Biochemist: How does a binder grip a surface where greasy side chains sit among glutamates, next to a strand whose backbone needs hydrogen-bond partners? That is the problem at this site on Pcc1, a transcription factor from Methanobrevibacter.

The target sequence is: MNVDSPLESIKSDIAIEFENQKQAKIIYESIILEFETAPDYRSSMSLTLDEYRILIRIDAEDSTSFRASVNSAIKWIKLSLEINNLTI

The starting nanobody is: QVQLQESGGGLVQAGGSLRLSCTTSGFTFPILIASWFRQAPGEEREFVGAIFGYSGKTDYADSVKGRFTISRDNAKNTFYLQMNSLKTEDTAVYYCAALTYWTTGYRRPEEYDYWGQGTQVTVSS

Modelled complex:
């Protein structure tokens, strides 16, 4: 009998497109520093800059780890966008 | 042509110290994560430690915490692994590796795009 969680992993790919490469690069660099200083996570995350896009890949062991990872990524992207919009 | 080249390996007595260097060249994107791995005969590559490109924060495998230190000299495009209080189980080929993107998976060797050739460290009892 398998007594472990039936859910083995949650995989998600999130692409966020920006209007130009300069904006994408500024946002990417801002969130990288935050992730470098964050506590260790149970889920796998990667952040890649591809021209106008930030690609976020998440591979989480369970739904709790997934929600924490998604919430962290979205929180920092939203804050960075709000700051960028104030300077327009 | 991206290159990473390790140096500083050799034979050392248990309890001794050794410093490895990894000189990098040819990168067109910043190195976001620079790491050391090691491989003993018949074993898989094992994470030793990493240093993050922006913050300078470091992370180490439990087996080397307190004994090994990673540092970086950006002017020389070089990362270092200072190994103190060496034990015979530290005997391995040591590799430096680099990522130009950020990932929480930096402890896994399969995440790395760029590798050095390796340098042998042998710790005698």
């Amino acid at each position: 009998m398998n007594v472990d969680s039936p859910l083995e992993s949650i995989k998600s790919d999130i692409a966020i497109e920006f209007e130009n490469q300069k904006q994408a690069k500024i946002i990417y660099e801002s969130i990288i520093l935050e992730f470098e200083t964050a506590p260790d996570y149970r889920s796998s995350m990667s952040l890649t800059l591809d021209e106008y896009r930030i690609l976020i890949r998440i591979d989480a062991e369970d739904s709790t780890s997934f929600r924490a990872s998604v919430n962290s990524a979205i929180k920092w992207i939203k804050l960075s966008l709000e700051i960028n919009n104030l300077t327009i | 042509q991206v290159q990473l080249q390790e140096s500083g390996g050799g034979l050392v007595q248990a309890g001794g110290s050794l410093r490895l260097s990894c000189t990098t060249s040819g990168f067109t994107f910043p190195i976001l994560i620079a790491s050391w791995f090691r491989q003993a005969p018949g074993e898989e590559r094992e994470f030793v430690g990493a240093i993050f490109g922006y913050s300078g924060k470091t992370d180490y495998a439990d087996s080397v915490k307190g004994r090994f230190t990673i540092s970086r000299d950006n002017a020389k495009n070089t990362f270092y692994l200072q190994m103190n209080s060496l034990k015979t189980e530290d005997t391995a080929v040591y590799y430096c590796a680099a990522l130009t993107y950020w990932t929480t998976g930096y402890r896994r060797p399969e995440e790395y795009d760029y590798w050095g050739q390796g340098t042998q460290v042998t710790v005698s009892s």

Structural biologist: It has to cover the nonpolar groups while replacing the water that polar groups lose. All structures and outcomes here are computed predictions, unverified by measurement. Numbering runs sequentially along each chain, without an antibody scheme.

Biochemist: I'm curious whether Phe52Arg/Thr104Ser is predicted to leave the target bound more firmly than the start does.

Structural biologist: No, far less firmly, so the start remains the parent sequence, the best so far. In it, CDR2's Phe52 rests against target Glu36. CDR3's Thr104 hydrogen-bonds to the backbone of target Ser43 and Met45 and packs against Met45. The candidate has no reliable pose. Losing the ring or threonine's methyl group could matter, but the edits can't be separated.

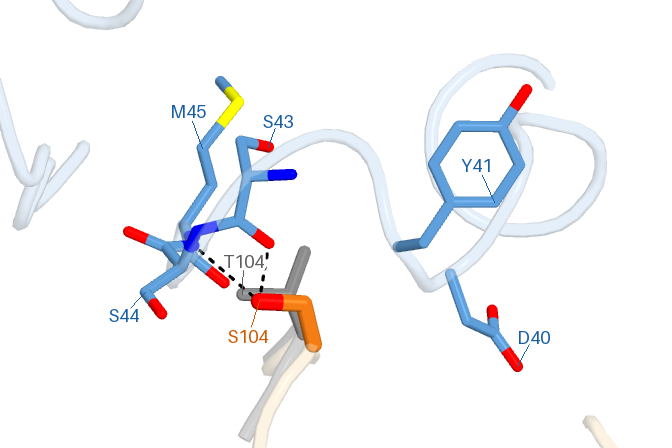
Thr104Ser near target Tyr41, Ser43 and Met45, with the old side chain gray, the new one orange and target residues blue. Here and below, any dashes link polar atoms that lie close in one sampled model; a bond that most other predictions lack is treated as absent in the text.

Biochemist: Does the Phe52Lys/Thr104His candidate lose predicted affinity?

Structural biologist: Yes, a great deal is lost, and its placement is uncertain. Lysine offers target Glu36 an opposite charge but no flat packing face, while histidine may be too bulky where threonine meets the target backbone.

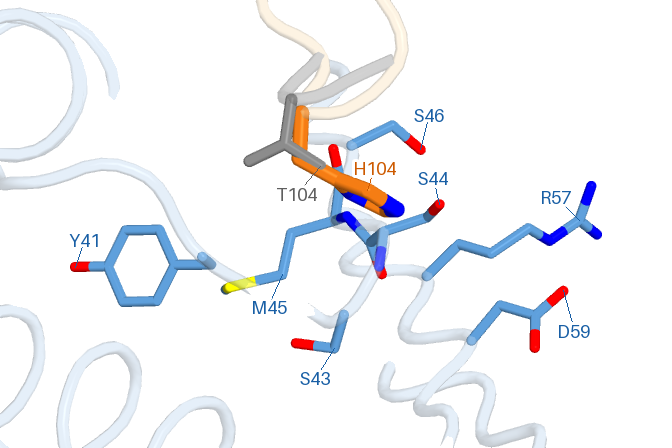
Thr104His laid onto the parent's pose, near target Ser43, Ser44 and Met45.

Biochemist: Is Tyr54Gly expected to bind the target worse?

Structural biologist: No, about equally, so the parent sequence stays. Glycine gives up the ring's packing against target Glu29 and Ile32 but keeps the backbone hydrogen bond to Glu36. Binder Lys57 gains a hydrogen bond to the backbone of target Thr37, which may compensate.

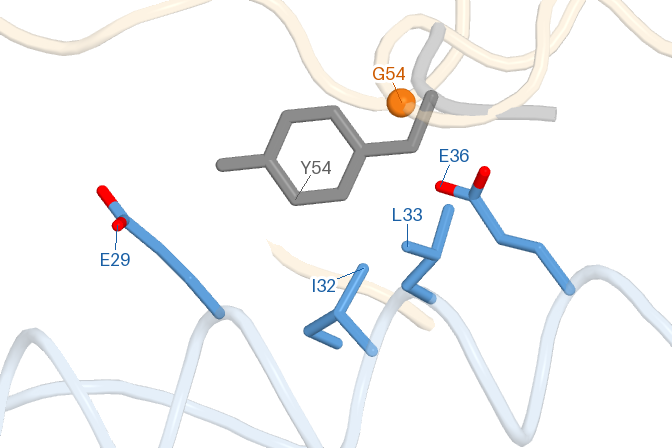
Tyr54Gly beside target Glu29, Ile32, Leu33 and Glu36.

Biochemist: Does Tyr54Arg/Gly105Pro bind more tightly than the parent sequence in the model?

Structural biologist: No, about as tightly, and neither edit is kept. Arg54 lies against target Glu29 and Glu36, leaving target Ile32 but retaining its backbone hydrogen bond. Gly105 only grazes target Met45, whereas proline rests on Ser44. These exchanges appear to bring no net benefit.

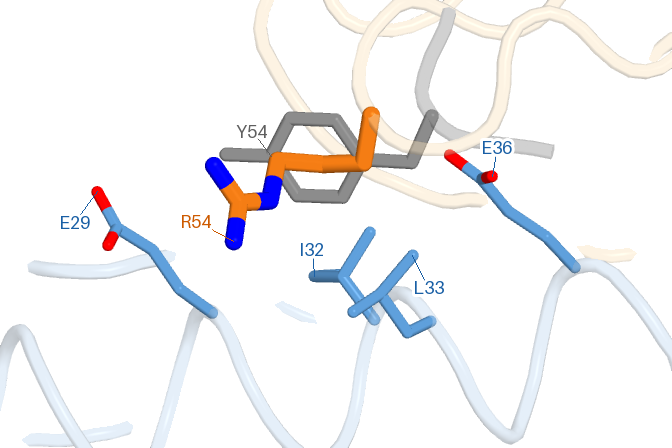
Tyr54Arg beside target Glu29, Ile32, Leu33 and Glu36.

Biochemist: So if I introduce Ser55Tyr, does predicted binding go down?

Structural biologist: Yes, it drops. Ser55 nestles against target Glu36 and hydrogen-bonds to it through both backbone and side chain. No dependable pose emerges for tyrosine, but I infer that its hydroxyl sits too far out to hold the carboxylate the same way.

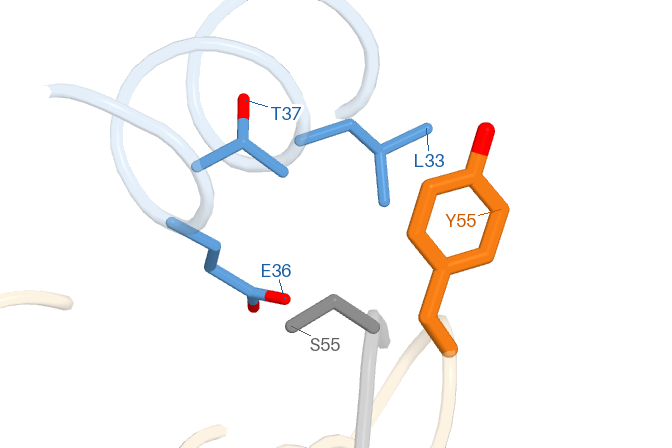
Ser55Tyr near target Leu33, Glu36 and Thr37.

Biochemist: I'd appreciate your insight on whether Ser55Arg/Trp102Phe leaves the modelled target bound more firmly.

Structural biologist: No, far less firmly. In the parent sequence, Trp102 lies against target Ile32, Phe35 and Leu47, and its backbone pairs with that of Leu47. Phenylalanine would fill less of this nonpolar patch, and arginine removes serine's hydroxyl. Without a trustworthy pose, either explanation is tentative.

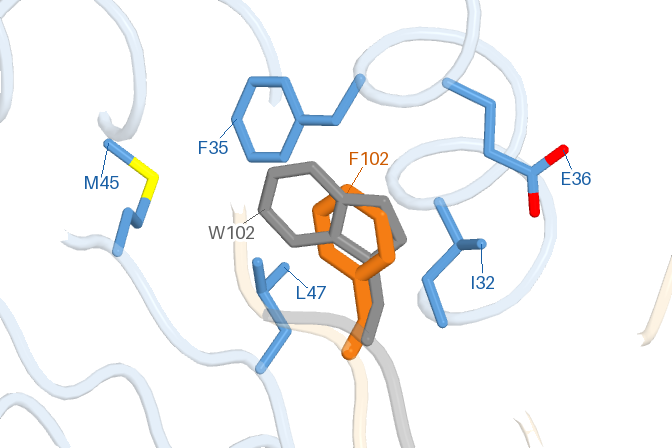
Trp102Phe among target Ile32, Phe35, Met45 and Leu47.

Biochemist: Does Tyr54Lys lose computed affinity for the target?

Structural biologist: No, it is roughly preserved. Lysine keeps the backbone hydrogen bond, runs along target Glu29, Ile32 and Glu36, and forms a salt bridge with Glu29. Binder Tyr106 also meets target Tyr41. The cost of taking water from the charges may cancel these gains, and the parent sequence stays.

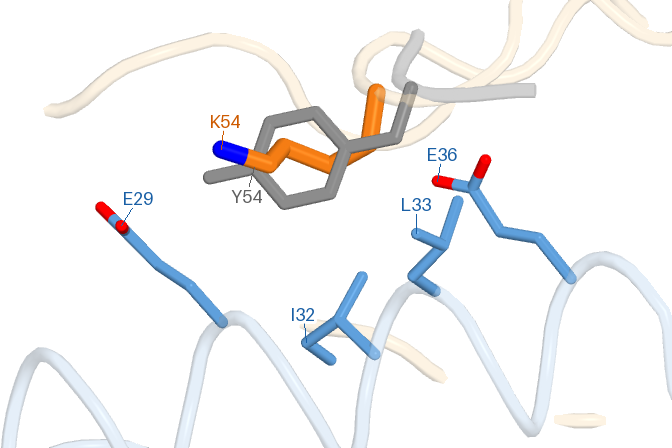
Tyr54Lys beside target Glu29, Ile32, Leu33 and Glu36.

Biochemist: Is Tyr101Glu/Trp102Asp going to bind worse, by prediction?

Structural biologist: Yes, far worse. Tyr101 ordinarily leans on target Ser46, while Trp102 covers the nonpolar patch. The candidate can't be placed with confidence, but carboxylates are probably poor replacements for rings on a greasy surface bordered by glutamates.

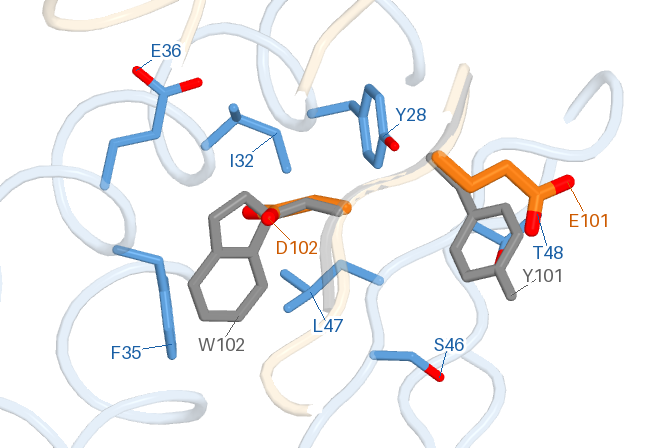
Tyr101Glu/Trp102Asp laid onto the parent's pose, near target Ile32, Phe35, Ser46 and Leu47.

Biochemist: Is Trp102Leu/Thr104His predicted to bind more tightly than the parent sequence?

Structural biologist: No, less tightly, and its binding geometry is unresolved. Leucine is hydrophobic but offers target Phe35 and Leu47 less surface than tryptophan. Histidine may also disturb the hydrogen bonds to target Ser43 and Met45.

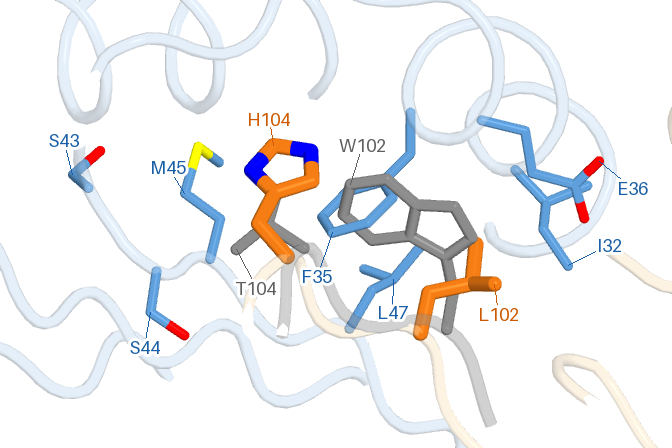
Trp102Leu/Thr104His near target Phe35, Ser43, Met45 and Leu47.

Biochemist: If I introduce Leu32Ile/Tyr101Phe, does modelled binding go down?

Structural biologist: No, it goes up, and this becomes the parent sequence. Phe101 keeps the contact with target Ser46 and adds Thr48. In CDR1, binder Leu32 brushes target Tyr28 and Glu36, and isoleucine also brushes target Ile32. Binder Tyr54 now reaches target Leu33. Shedding the hydroxyl may let ring 101 settle closer, though either edit could be responsible.

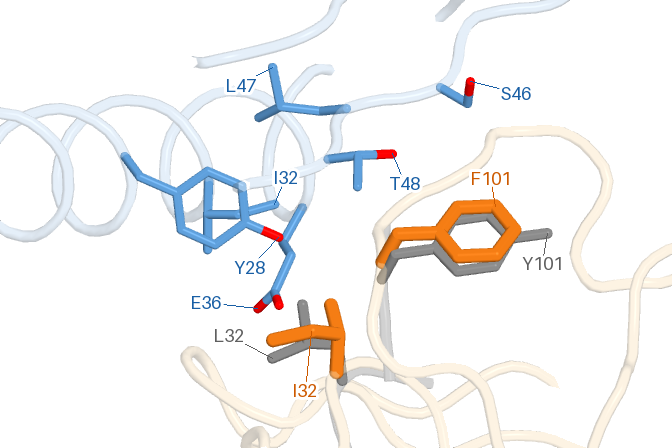
Leu32Ile/Tyr101Phe with target Tyr28, Ile32, Ser46 and Thr48.

Biochemist: I'm curious whether Ala34Ser/Gly53Thr is expected to hold the target more firmly than this parent sequence does.

Structural biologist: Yes, more firmly, and both edits carry forward. Neither residue at binder position 34 makes steady target contact, and position 53 only skims target Glu36 before and after. Binder Trp102 gains packing against target Ser46, so the effect may be indirect, through loop shape. The edited residues' own contacts don't explain it.

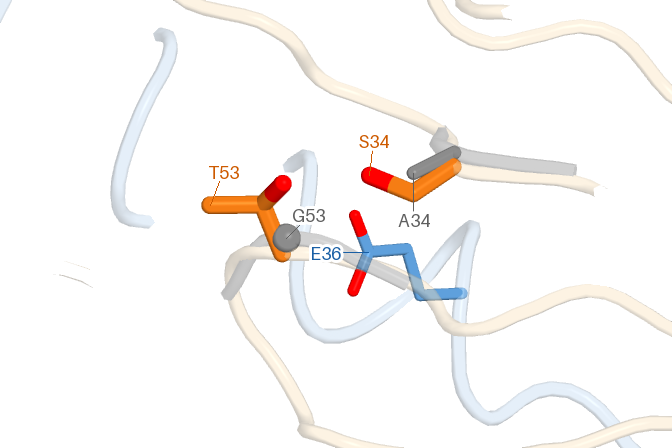
Ala34Ser/Gly53Thr with target Glu36.

Biochemist: Does Phe101Leu/Thr104Val lose predicted affinity?

Structural biologist: Yes, much is lost. Leu101 makes only glancing contact with the target strand from Ser46 to Thr48. Thr104 in the parent sequence touches target Tyr41 and Met45 and hydrogen-bonds to the Met45 backbone, while valine keeps only Tyr41. Binder Trp102 and Thr103 also lose packing along the strand. Valine has threonine's shape without its hydroxyl, so that group may matter, although Leu101 confounds the comparison.

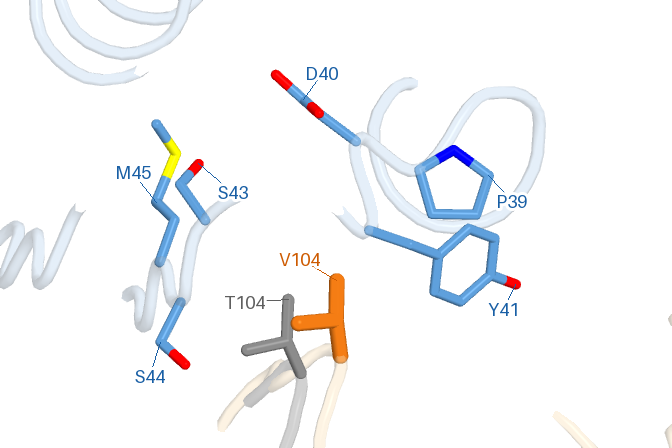
Thr104Val near target Tyr41, Ser43 and Met45.

Biochemist: Is Gly105Asn going to bind worse in the model?

Structural biologist: No, better, and it joins the parent sequence. Glycine has no lasting target contact at this stage, whereas asparagine hydrogen-bonds to target Ser44. This edit stands alone, so the gain belongs to it, plausibly because its amide extends the polar contacts along the strand.

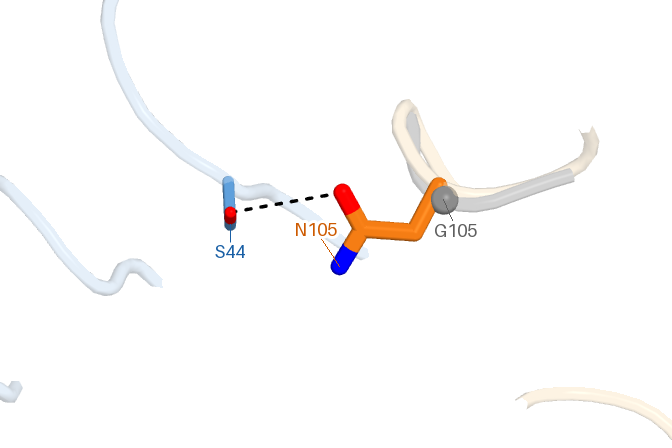
Gly105Asn beside target Ser44.

Biochemist: Is Tyr54Leu/Phe101Leu computed to bind more tightly than that parent sequence?

Structural biologist: No, far less tightly. Leu54 retains target Glu29 and Ile32 but loses Leu33, and Leu101 again merely skims the strand. Binder Ile32 loses its packing with target Ile32, as does Trp102 with target Ser46. Since position 54 tolerates other replacements, I suspect Leu101, though no candidate isolates it.

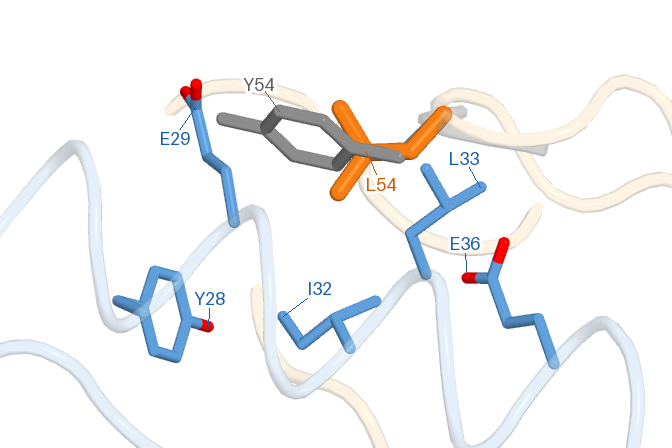
Tyr54Leu beside target Glu29, Ile32 and Leu33.

Biochemist: So if I introduce Trp102Ile, does expected binding go down?

Structural biologist: Yes, it drops sharply. Tryptophan here spans target Ile32, Phe35, Glu36, Tyr41, Met45, Ser46 and Leu47. Isoleucine keeps the backbone pairing with Leu47 and adds a backbone hydrogen bond to target Tyr28, but packs against only Phe35, Glu36 and Leu47. Binder Ile32 and Thr104 lose packing too. The broad indole apparently bridges helix and strand as a smaller side chain cannot.

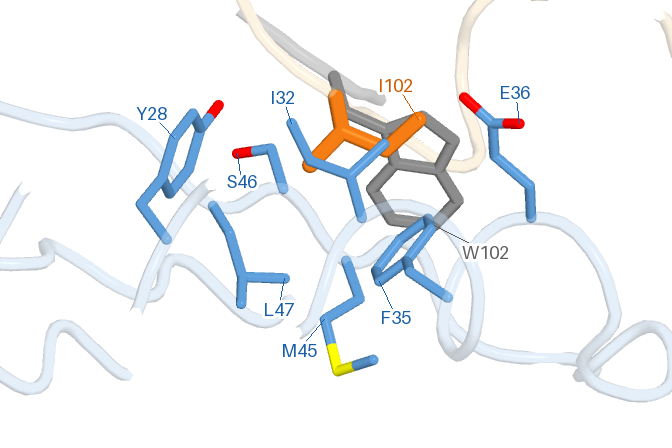
Trp102Ile among target Tyr28, Ile32, Phe35, Met45 and Leu47.

Biochemist: I wonder whether Ser55His/Thr104Tyr is predicted to leave the target bound more firmly.

Structural biologist: No, far less firmly, with no credible pose. Both edits put rings where small hydroxyl residues make close hydrogen bonds, to target Glu36 and the Met45 backbone respectively. Crowding at either spot is plausible.

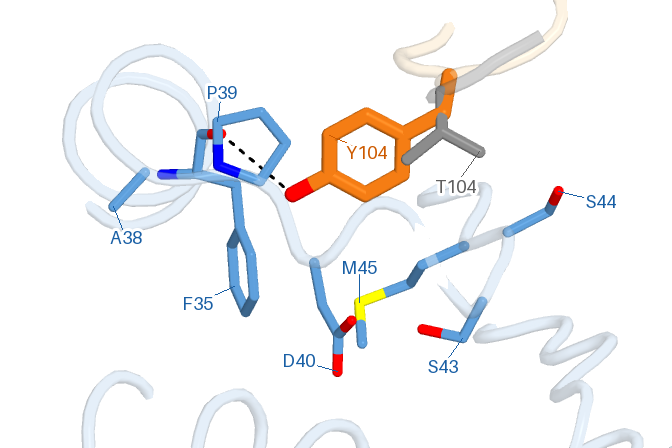
Thr104Tyr near target Phe35, Ala38, Ser43 and Met45.

Biochemist: Which candidate comes out best overall?

Structural biologist: The one carrying Leu32Ile/Ala34Ser/Gly53Thr/Tyr101Phe/Gly105Asn. It is predicted to bind far better than the start, with a confidently modelled interface.

Its sequence is: QVQLQESGGGLVQAGGSLRLSCTTSGFTFPIIISSWFRQAPGEEREFVGAIFTYSGKTDYADSVKGRFTISRDNAKNTFYLQMNSLKTEDTAVYYCAALTFWTTNYRRPEEYDYWGQGTQVTVSS

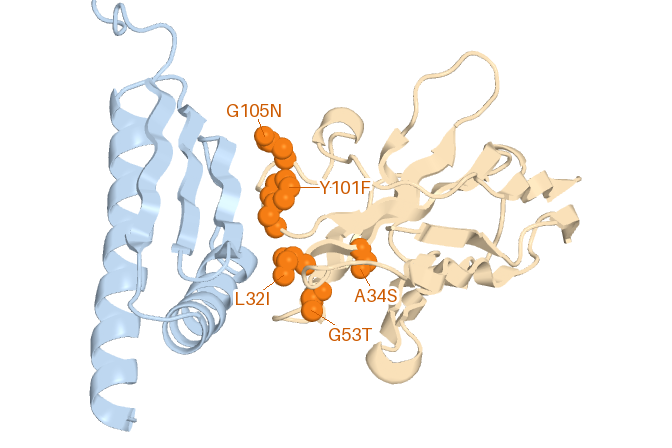
The whole final complex, with the target pale blue, the binder pale orange and side chains that differ from the start as orange spheres.

Biochemist: What does this target want from a binder, then?

Structural biologist: The predictions favor a CDR3 that pairs with the target strand, backbone to backbone, at Met45 and Leu47. Trp102 supplies a broad ring between helix and strand, and Phe101 covers target Ser46 and Thr48. Thr103 and Thr104 offer small hydroxyl side chains to the target's Met45 backbone, and Asn105 offers an amide to Ser44.

On the helix, they favor a small hydrogen-bonding Ser55 at target Glu36, with Phe52 alongside. Binder Ile32, Ser34 and Thr53 are worth keeping, though their individual contributions are unknown. Position 54 is permissive, and even a salt bridge there brings no clear predicted gain.

They argue against shrinking Trp102 or putting bulk at 55. On the less direct evidence of paired edits, they also disfavor replacing Thr104, leucine at 101, acids at 101 and 102, and positive charges at 52.